# Side-chain replacements in a minibinder for *Aquirufa* phosphohistidine phosphatase

The target was a phosphohistidine phosphatase from *Aquirufa*.

Target sequence: MIDLILIRHAHSGPYDQPDKERQLSLQGMEEMILLAQKLKSVHLPSGLWLCSDAKRTVETATALRSELGILGPINIDSCWYQASGPDYVNLIEKQTRPVIYLVAHNPSISYVASYYSGTLIQMETGGCCYLRFQYADSPSELSKGAGDLVFNFNPQVV

Starting binder sequence: GLQERADALLAKQEKLLAEYRAWVKAHDESGDTSSDAQKDYDDATDAHFQGMFPLARERRAVLAEMQ

Folding the sequences together gives this model.
Amino acid sequence: MIDLILIRHAHSGPYDQPDKERQLSLQGMEEMILLAQKLKSVHLPSGLWLCSDAKRTVETATALRSELGILGPINIDSCWYQASGPDYVNLIEKQTRPVIYLVAHNPSISYVASYYSGTLIQMETGGCCYLRFQYADSPSELSKGAGDLVFNFNPQVV
Amino acid sequence: GLQERADALLAKQEKLLAEYRAWVKAHDESGDTSSDAQKDYDDATDAHFQGMFPLARERRAVLAEMQ
């Protein structure tokens, strides 16, 4: 069984700085409160945390983990920053851990969610899509449309 | 009243955000890439969210009470 938890970074700005340097906004903080409440309610498993090297993805991962009491390293890698949706799929399928959290970017994170669920998913900032692959024993066995959508959470709901 | 409380909480959030952003800028400009500098960044970032989350939750509650 493989658990794949896809998180689009929270709202960030301002845009008058280099793109990698954009940090979470106050709206992004609100999104993280809502997402953390959702994740607490479902008791998600411990796992491997992956994120891009943009400040907004690192801050998103840090904020969530701070609220959830999650310790240990975050695997930060620039390979998630400007990679395509198919590249994200390839990188996920090279992992060896049964529980994977990925904090990353549109459009590629939405592509991955859609690819594995077999339905169109457009993730919003601070959103989280949880996919479960009951019959896969490793990420290398994941395939298009094989993921069961456990939930798709959108914190933009007021 | 509730509006004044919501405004005061927002002002505190804006102040904390500005202080954190200024700290990160100065830390980045120091050029220090040591493991100690990375730990300082991680600790500052965690402390920022620990301080910010209670303010944001309280403001949400105040705004909800106003509806």
């Amino acid at each position: 069984m493989i658990d794949l938890i896809l998180i689009r970074h929270a709202h960030s700005g301002p845009y008058d700085q280099p793109d990698k340097e954009r940090q979470l906004s106050l709206q992004g903080m609100e999104e993280m409160i809502l997402l953390a409440q959702k994740l607490k309610s479902v008791h998600l498993p411990s796992g491997l945390w992956l994120c891009s090297d943009a400040k907004r993805t690192v801050e998103t991962a840090t904020a969530l983990r701070s609220e959830l009491g999650i310790l240990g390293p975050i695997n930060i890698d620039s390979c998630w920053y400007q990679a395509s949706g198919p590249d994200y799929v390839n990188l996920i399928e090279k992992q060896t851990r049964p529980v994977i959290y990925l904090v990353a970017h549109n459009p590629s994170i939405s592509y991955v969610a859609s690819y594995y669920s077999g339905t169109l998913i457009q993730m919003e900032t601070g959103g989280c899509c949880y996919l479960r692959f009951q019959y896969a024993d490793s990420p290398s066995e994941l395939s298009k449309g094989a993921g069961d959508l456990v939930f798709n959470f959108n914190p933009q709901v007021v | 009243g509730l509006q004044e409380r919501a405004d005061a909480l927002l002002a505190k959030q804006e102040k904390l955000l500005a202080e954190y952003r200024a700290w990160v800028k100065a830390h980045d400009e120091s050029g220090d890439t040591s493991s100690d500098a990375q730990k300082d960044y991680d600790d500052a970032t965690d402390a920022h969210f620990q301080g910010m989350f209670p303010l944001a939750r309280e403001r949400r509650a105040v705004l909800a009470e106003m509806q």

Every structure and every change in binding described here was predicted by computation, and none was measured.

## Helix 1 beside target Leu26

The first candidate changed binder glutamine 13 to methionine. Gln13 lay against target Leu26. Compared with the parent, meaning the best design so far, the candidate was predicted to bind about equally well and was not kept. Met13 rested on the same leucine, suggesting that either side chain could supply this nonpolar contact.

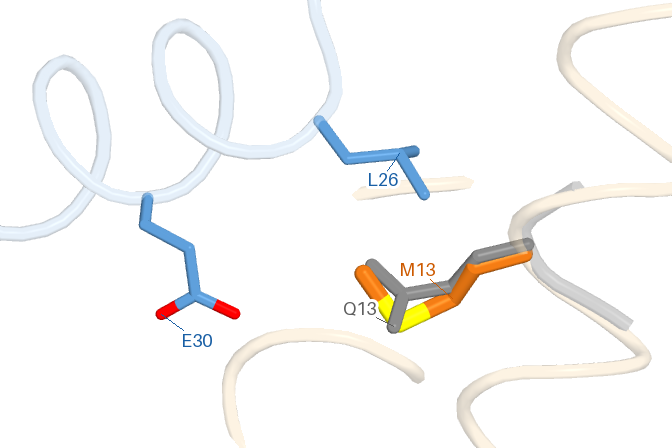
Glutamine 13 to methionine near target Leu26 and Glu30, with the old side chain in gray, the new one in orange and target residues in blue. Here and below, any dashes link polar atoms that lie close in one sampled model; the text follows the consensus of the predictions, so the two can differ.

Next door, the replacement of glutamine's neighbor, glutamate 14, with isoleucine altered a binder residue that only grazed target Leu26. With isoleucine, the modelled complex seemed more loosely bound, and the parent stood. Ile14 also just grazed the leucine, so the contacts did not explain the loss.

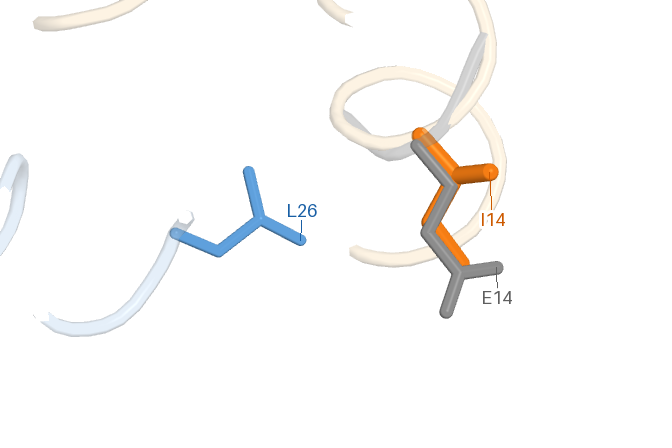
Glutamate 14 to isoleucine, with target Leu26.

## Helix 2 across target Ile33 and Leu34

Binder phenylalanine 53 was changed to lysine. Its ring had packed against target Met29, Met32, Ile33, Ala63 and Glu67. Predicted affinity fell sharply, and the candidate was dropped. Lys53 reached Ile33 and formed a salt bridge with Glu67, but left the methionines and Ala63. Binder Phe49 also traded target Leu24, Glu59 and Thr62 for Met32, Ile33 and Glu67. The new ion pair probably could not repay the cost of placing a charge in a largely hydrophobic site and disturbing its neighbor.

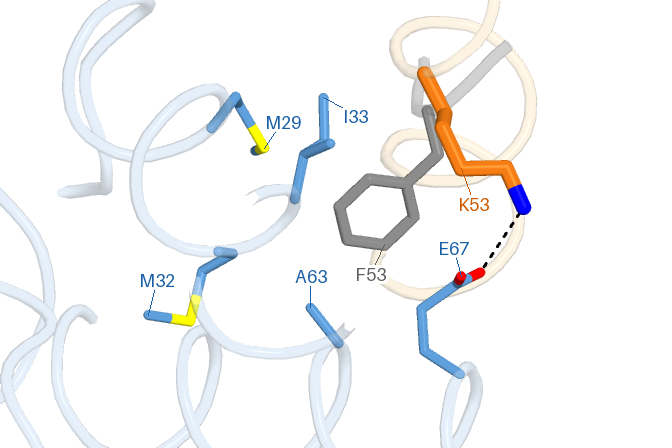
Phenylalanine 53 to lysine, with target Met29, Met32, Ile33, Ala63 and Glu67.

The next replacement was binder arginine 60 to tryptophan. Arg60 packed against target Glu30 and Leu34 and formed a salt bridge with the glutamate. Tryptophan appeared strongly unfavorable to computed binding and was rejected. It retained only the Leu34 contact, which suggested that a large nonpolar surface was no substitute for the charge pairing.

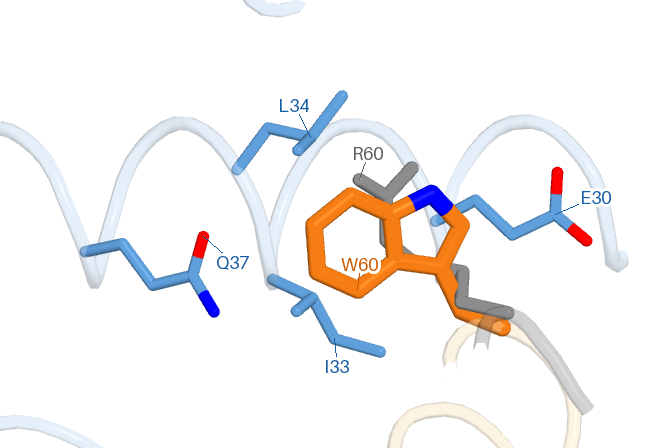
Arginine 60 to tryptophan, with target Glu30, Ile33, Leu34 and Gln37.

Binder phenylalanine 53 to leucine again replaced the ring lying among target Met29, Met32, Ile33, Ala63 and Glu67. This change improved predicted affinity, and the candidate became the parent. Leu53 kept Ile33, Ala63 and Glu67 but did not reach the methionines. Binder Asp46 and Gln50 lost their hydrogen bonds to target Ser66, while binder Arg57 was no longer close to the like charge of target Lys40. A smaller, still hydrophobic side chain may have let the helix settle more comfortably despite the lost contacts.

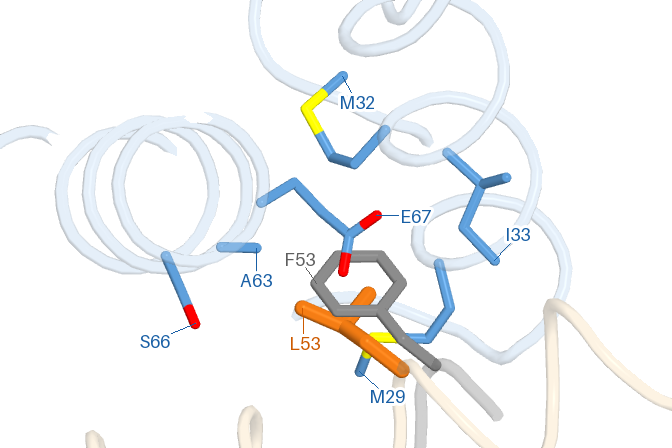
Phenylalanine 53 to leucine, with target Met29, Met32, Ile33, Ala63, Ser66 and Glu67.

## Polar side chains on both helices

In helix 1, binder arginine 21 was changed to glutamate. Arg21 had hydrogen-bonded to the backbone of target loop residues Gly13 and Leu24. Against the Leu53 parent, the candidate was predicted to bind far more weakly and was discarded. Glu21 merely brushed target Gln23. Arginine can donate hydrogen bonds to backbone carbonyls, whereas the shorter, negative glutamate cannot, which likely accounted for the loss.

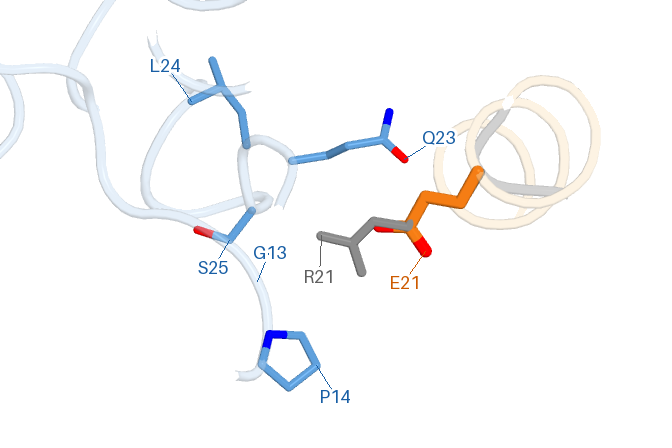
Arginine 21 to glutamate, with target Gly13, Pro14, Gln23, Leu24 and Ser25.

Binder tyrosine 20 to glutamate replaced a hydrogen-bond partner of target Glu59. The modelled complex seemed much more loosely bound, so tyrosine stayed. The prediction could not place Glu20 reliably, leaving its contacts uncertain. Putting an acid where a hydroxyl had met another acid was a plausible cause.

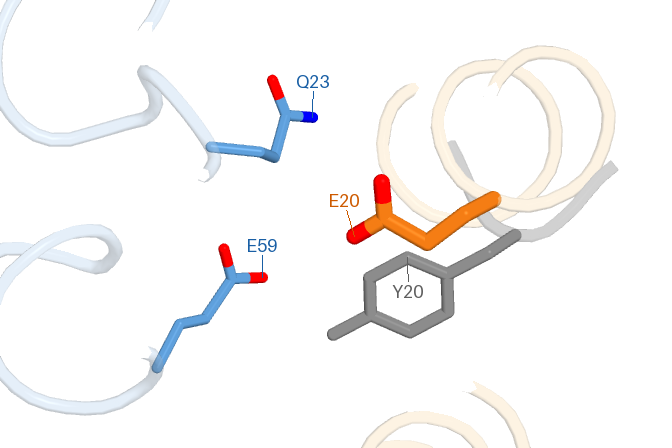
Tyrosine 20 to glutamate, with target Gln23 and Glu59.

On helix 2, binder arginine 57 was changed to glutamate. Arg57 lay on target Ile33 and formed a salt bridge with Glu67. The candidate's computed affinity decreased greatly, and it was not retained. Glu57 still packed on Ile33 but brought its negative charge close to Glu67. Because the packing survived, the switch from attraction to repulsion was the likely explanation.

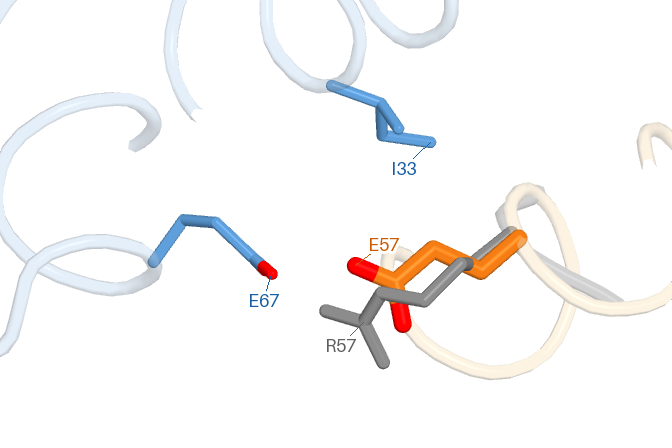
Arginine 57 to glutamate, with target Ile33 and Glu67.

## The rim of the interface

Binder tyrosine 41, in light contact with target Lys55 and Glu59, was changed to histidine. The replacement appeared unfavorable to predicted binding and was set aside. His41 brushed only Lys55. The smaller ring may have covered this edge less well, although such faint contacts offered little evidence.

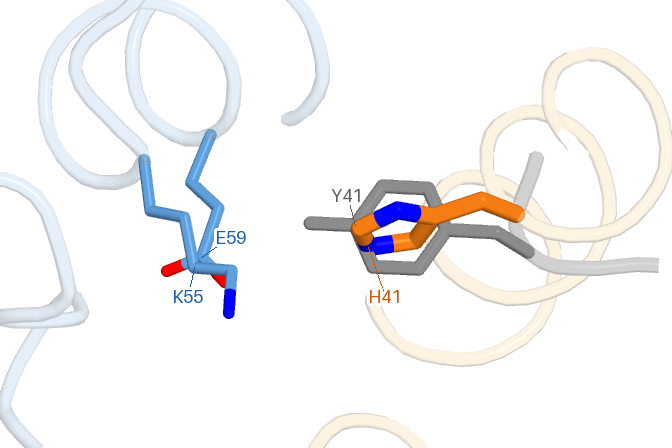
Tyrosine 41 to histidine, with target Lys55 and Glu59.

Binder glutamate 14 to alanine returned to the residue that skimmed target Leu26. This left predicted affinity essentially as it was, and the parent was unchanged. Ala14 still skimmed the leucine, and binder Ala56 gained a contact with target Ile33. The glutamate thus seemed dispensable. The earlier penalty may have come from isoleucine itself, whose branched side chain suits a helix less well than alanine or glutamate does.

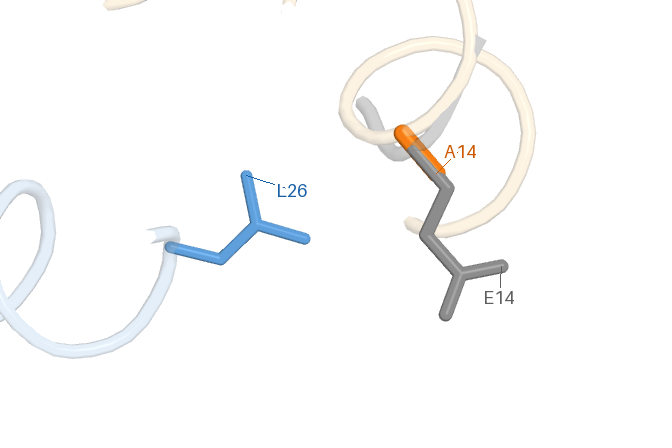
Glutamate 14 to alanine, with target Leu26.

Binder glutamine 50 was then changed to valine. In this parent, Gln50 had only a glancing contact with target Ser66. The candidate was predicted to bind more tightly and became the new parent, carrying Val50 and Leu53. Valine touched Ser66 just as lightly, so the contacts gave no reason for the gain.

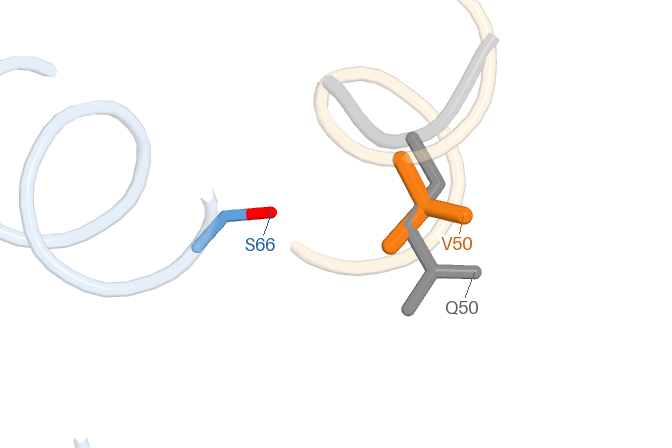
Glutamine 50 to valine, with target Ser66.

## Helix 2 and the preceding loop

Binder leucine 53 to phenylalanine restored the original residue, now alongside Val50. Leu53 had packed against target Ile33, Ala63 and Glu67. With the ring back, the modelled complex seemed more loosely bound, and leucine was retained. Phe53 regained target Met29 and Met32, yet again fared worse than leucine. Fit apparently mattered more here than the breadth of contact.

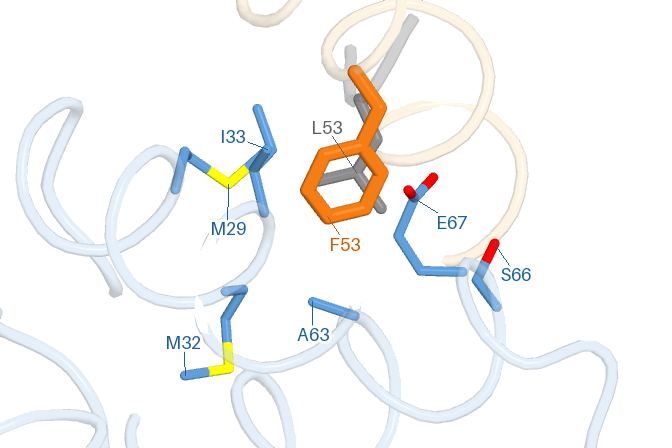
Leucine 53 to phenylalanine, with target Met29, Met32, Ile33, Ala63, Ser66 and Glu67.

The next replacement was binder threonine 45 to methionine. Thr45 rested on target Thr62. Predicted affinity increased, and Met45 joined Val50 and Leu53 in the parent. Methionine kept the Thr62 contact and extended to target Val58 and Glu59. Its long, flexible side chain probably buried helix surface that threonine could not reach.

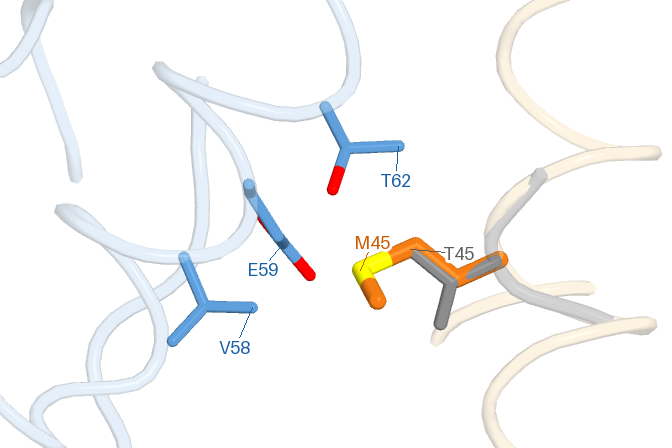
Threonine 45 to methionine, with target Val58, Glu59 and Thr62.

In the binder's loop, threonine 33 was changed to serine. Thr33 had no lasting contact with the target. The replacement seemed inconsequential for computed binding and was not adopted. Ser33 likewise made no lasting contact, as expected for a conservative change away from the interface.

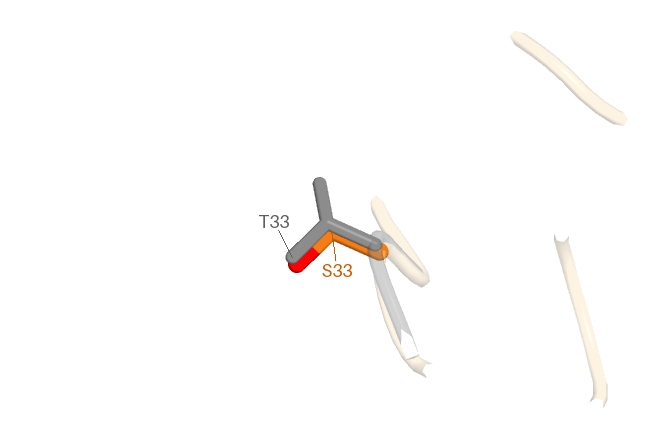
Threonine 33 to serine in the binder, with no target residue near enough to be drawn.

Binder aspartate 42 to phenylalanine altered another residue without a consistent target partner. It left predicted affinity about the same, so Asp42 remained. Phe42 did pack against target Val58 and Ile76, and binder Arg60 gained a contact with target Ile33. The added packing may have been too peripheral to matter.

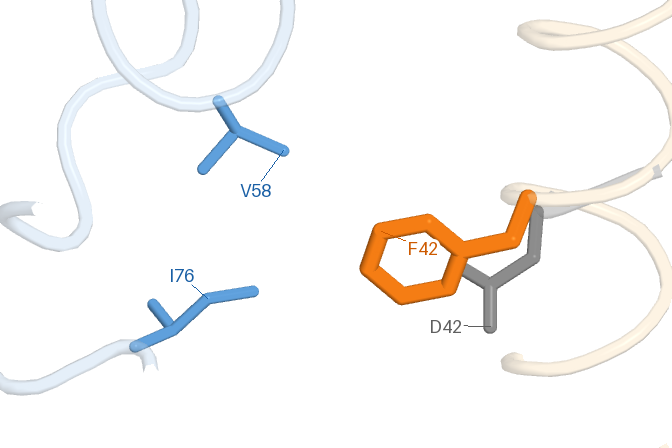
Aspartate 42 to phenylalanine, with target Val58 and Ile76.

## Around target Leu26 and Met29

Binder glutamine 13 to methionine was tested again in the current parent, where Gln13 still lay against target Leu26. Candidate and parent were predicted to bind about equally, and glutamine stayed. Met13 kept the leucine contact, and binder Arg59 gained a salt bridge to target Glu30 without evident benefit. Position 13 appeared to accept either residue in both backgrounds.

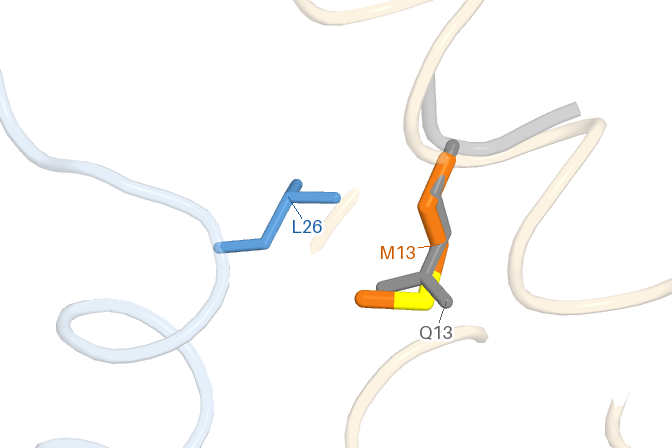
Glutamine 13 to methionine, with target Leu26.

Binder phenylalanine 49 was changed to alanine. Its ring had packed among target Leu24, Met29, Glu59, Thr62 and Ala63. The modelled complex seemed far more loosely bound, and the candidate was rejected. Ala49 only grazed target Ala63 and Ser66, and binder Arg57 lost its packing on target Ile33. Removing the ring probably left a hollow in the middle of the interface.

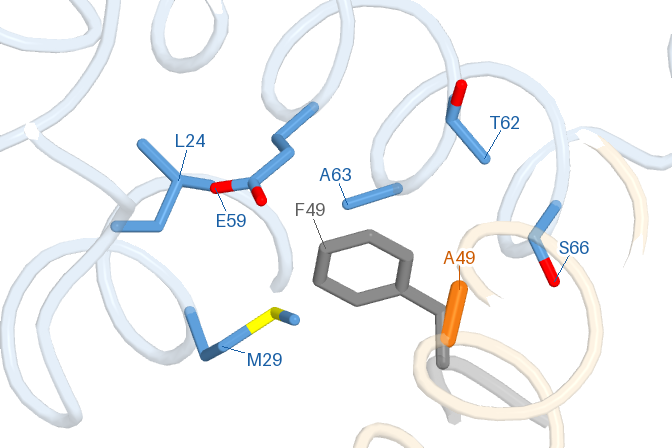
Phenylalanine 49 to alanine, with target Leu24, Met29, Glu59, Thr62, Ala63 and Ser66.

## The complex as a whole

The best design combined phenylalanine 53 to leucine, glutamine 50 to valine and threonine 45 to methionine. It was predicted to bind far better than the starting design, and its interface was modelled with confidence.

Final binder sequence: GLQERADALLAKQEKLLAEYRAWVKAHDESGDTSSDAQKDYDDAMDAHFVGMLPLARERRAVLAEMQ

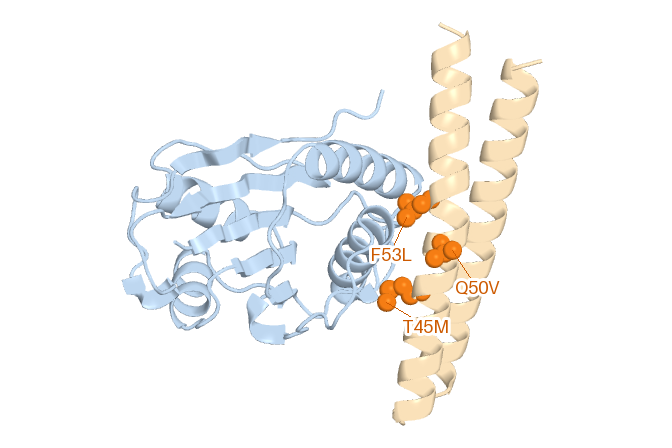
The final complex, with the target in pale blue, the binder in pale orange and the side chains that differ from the start as orange spheres.

## What the target asked of a binder

The predictions favored a hydrophobic center on binder helix 2, with each side chain sized to its site. Position 49 called for bulk, supplied by phenylalanine, beside target Leu24, Met29 and Thr62. Position 53 preferred leucine to phenylalanine against target Ile33 and Ala63, and position 45 benefited from methionine's reach toward target Val58. Valine was favored over glutamine at position 50, for unclear reasons.

Around this center, the predictions favored matched polar partners: binder Arg57 and Arg60 for target Glu67 and Glu30, binder Tyr20 for target Glu59, and binder Arg21 for the backbone of target Gly13 and Leu24. Binder Leu17, Val24, Asp28, His48 and Met52 also contacted the target, but their importance was not tested.

The changes to avoid, by prediction, were glutamate at binder position 20, 21 or 57, lysine at 53, tryptophan at 60 and alanine at 49. Isoleucine at 14 and histidine at 41 carried smaller penalties, and the replacements tried at 13, 33 and 42 made little difference. Extra contacts alone did not ensure tighter predicted binding, which appeared to depend more on close nonpolar fit and on keeping the surrounding charges and hydrogen bonds paired.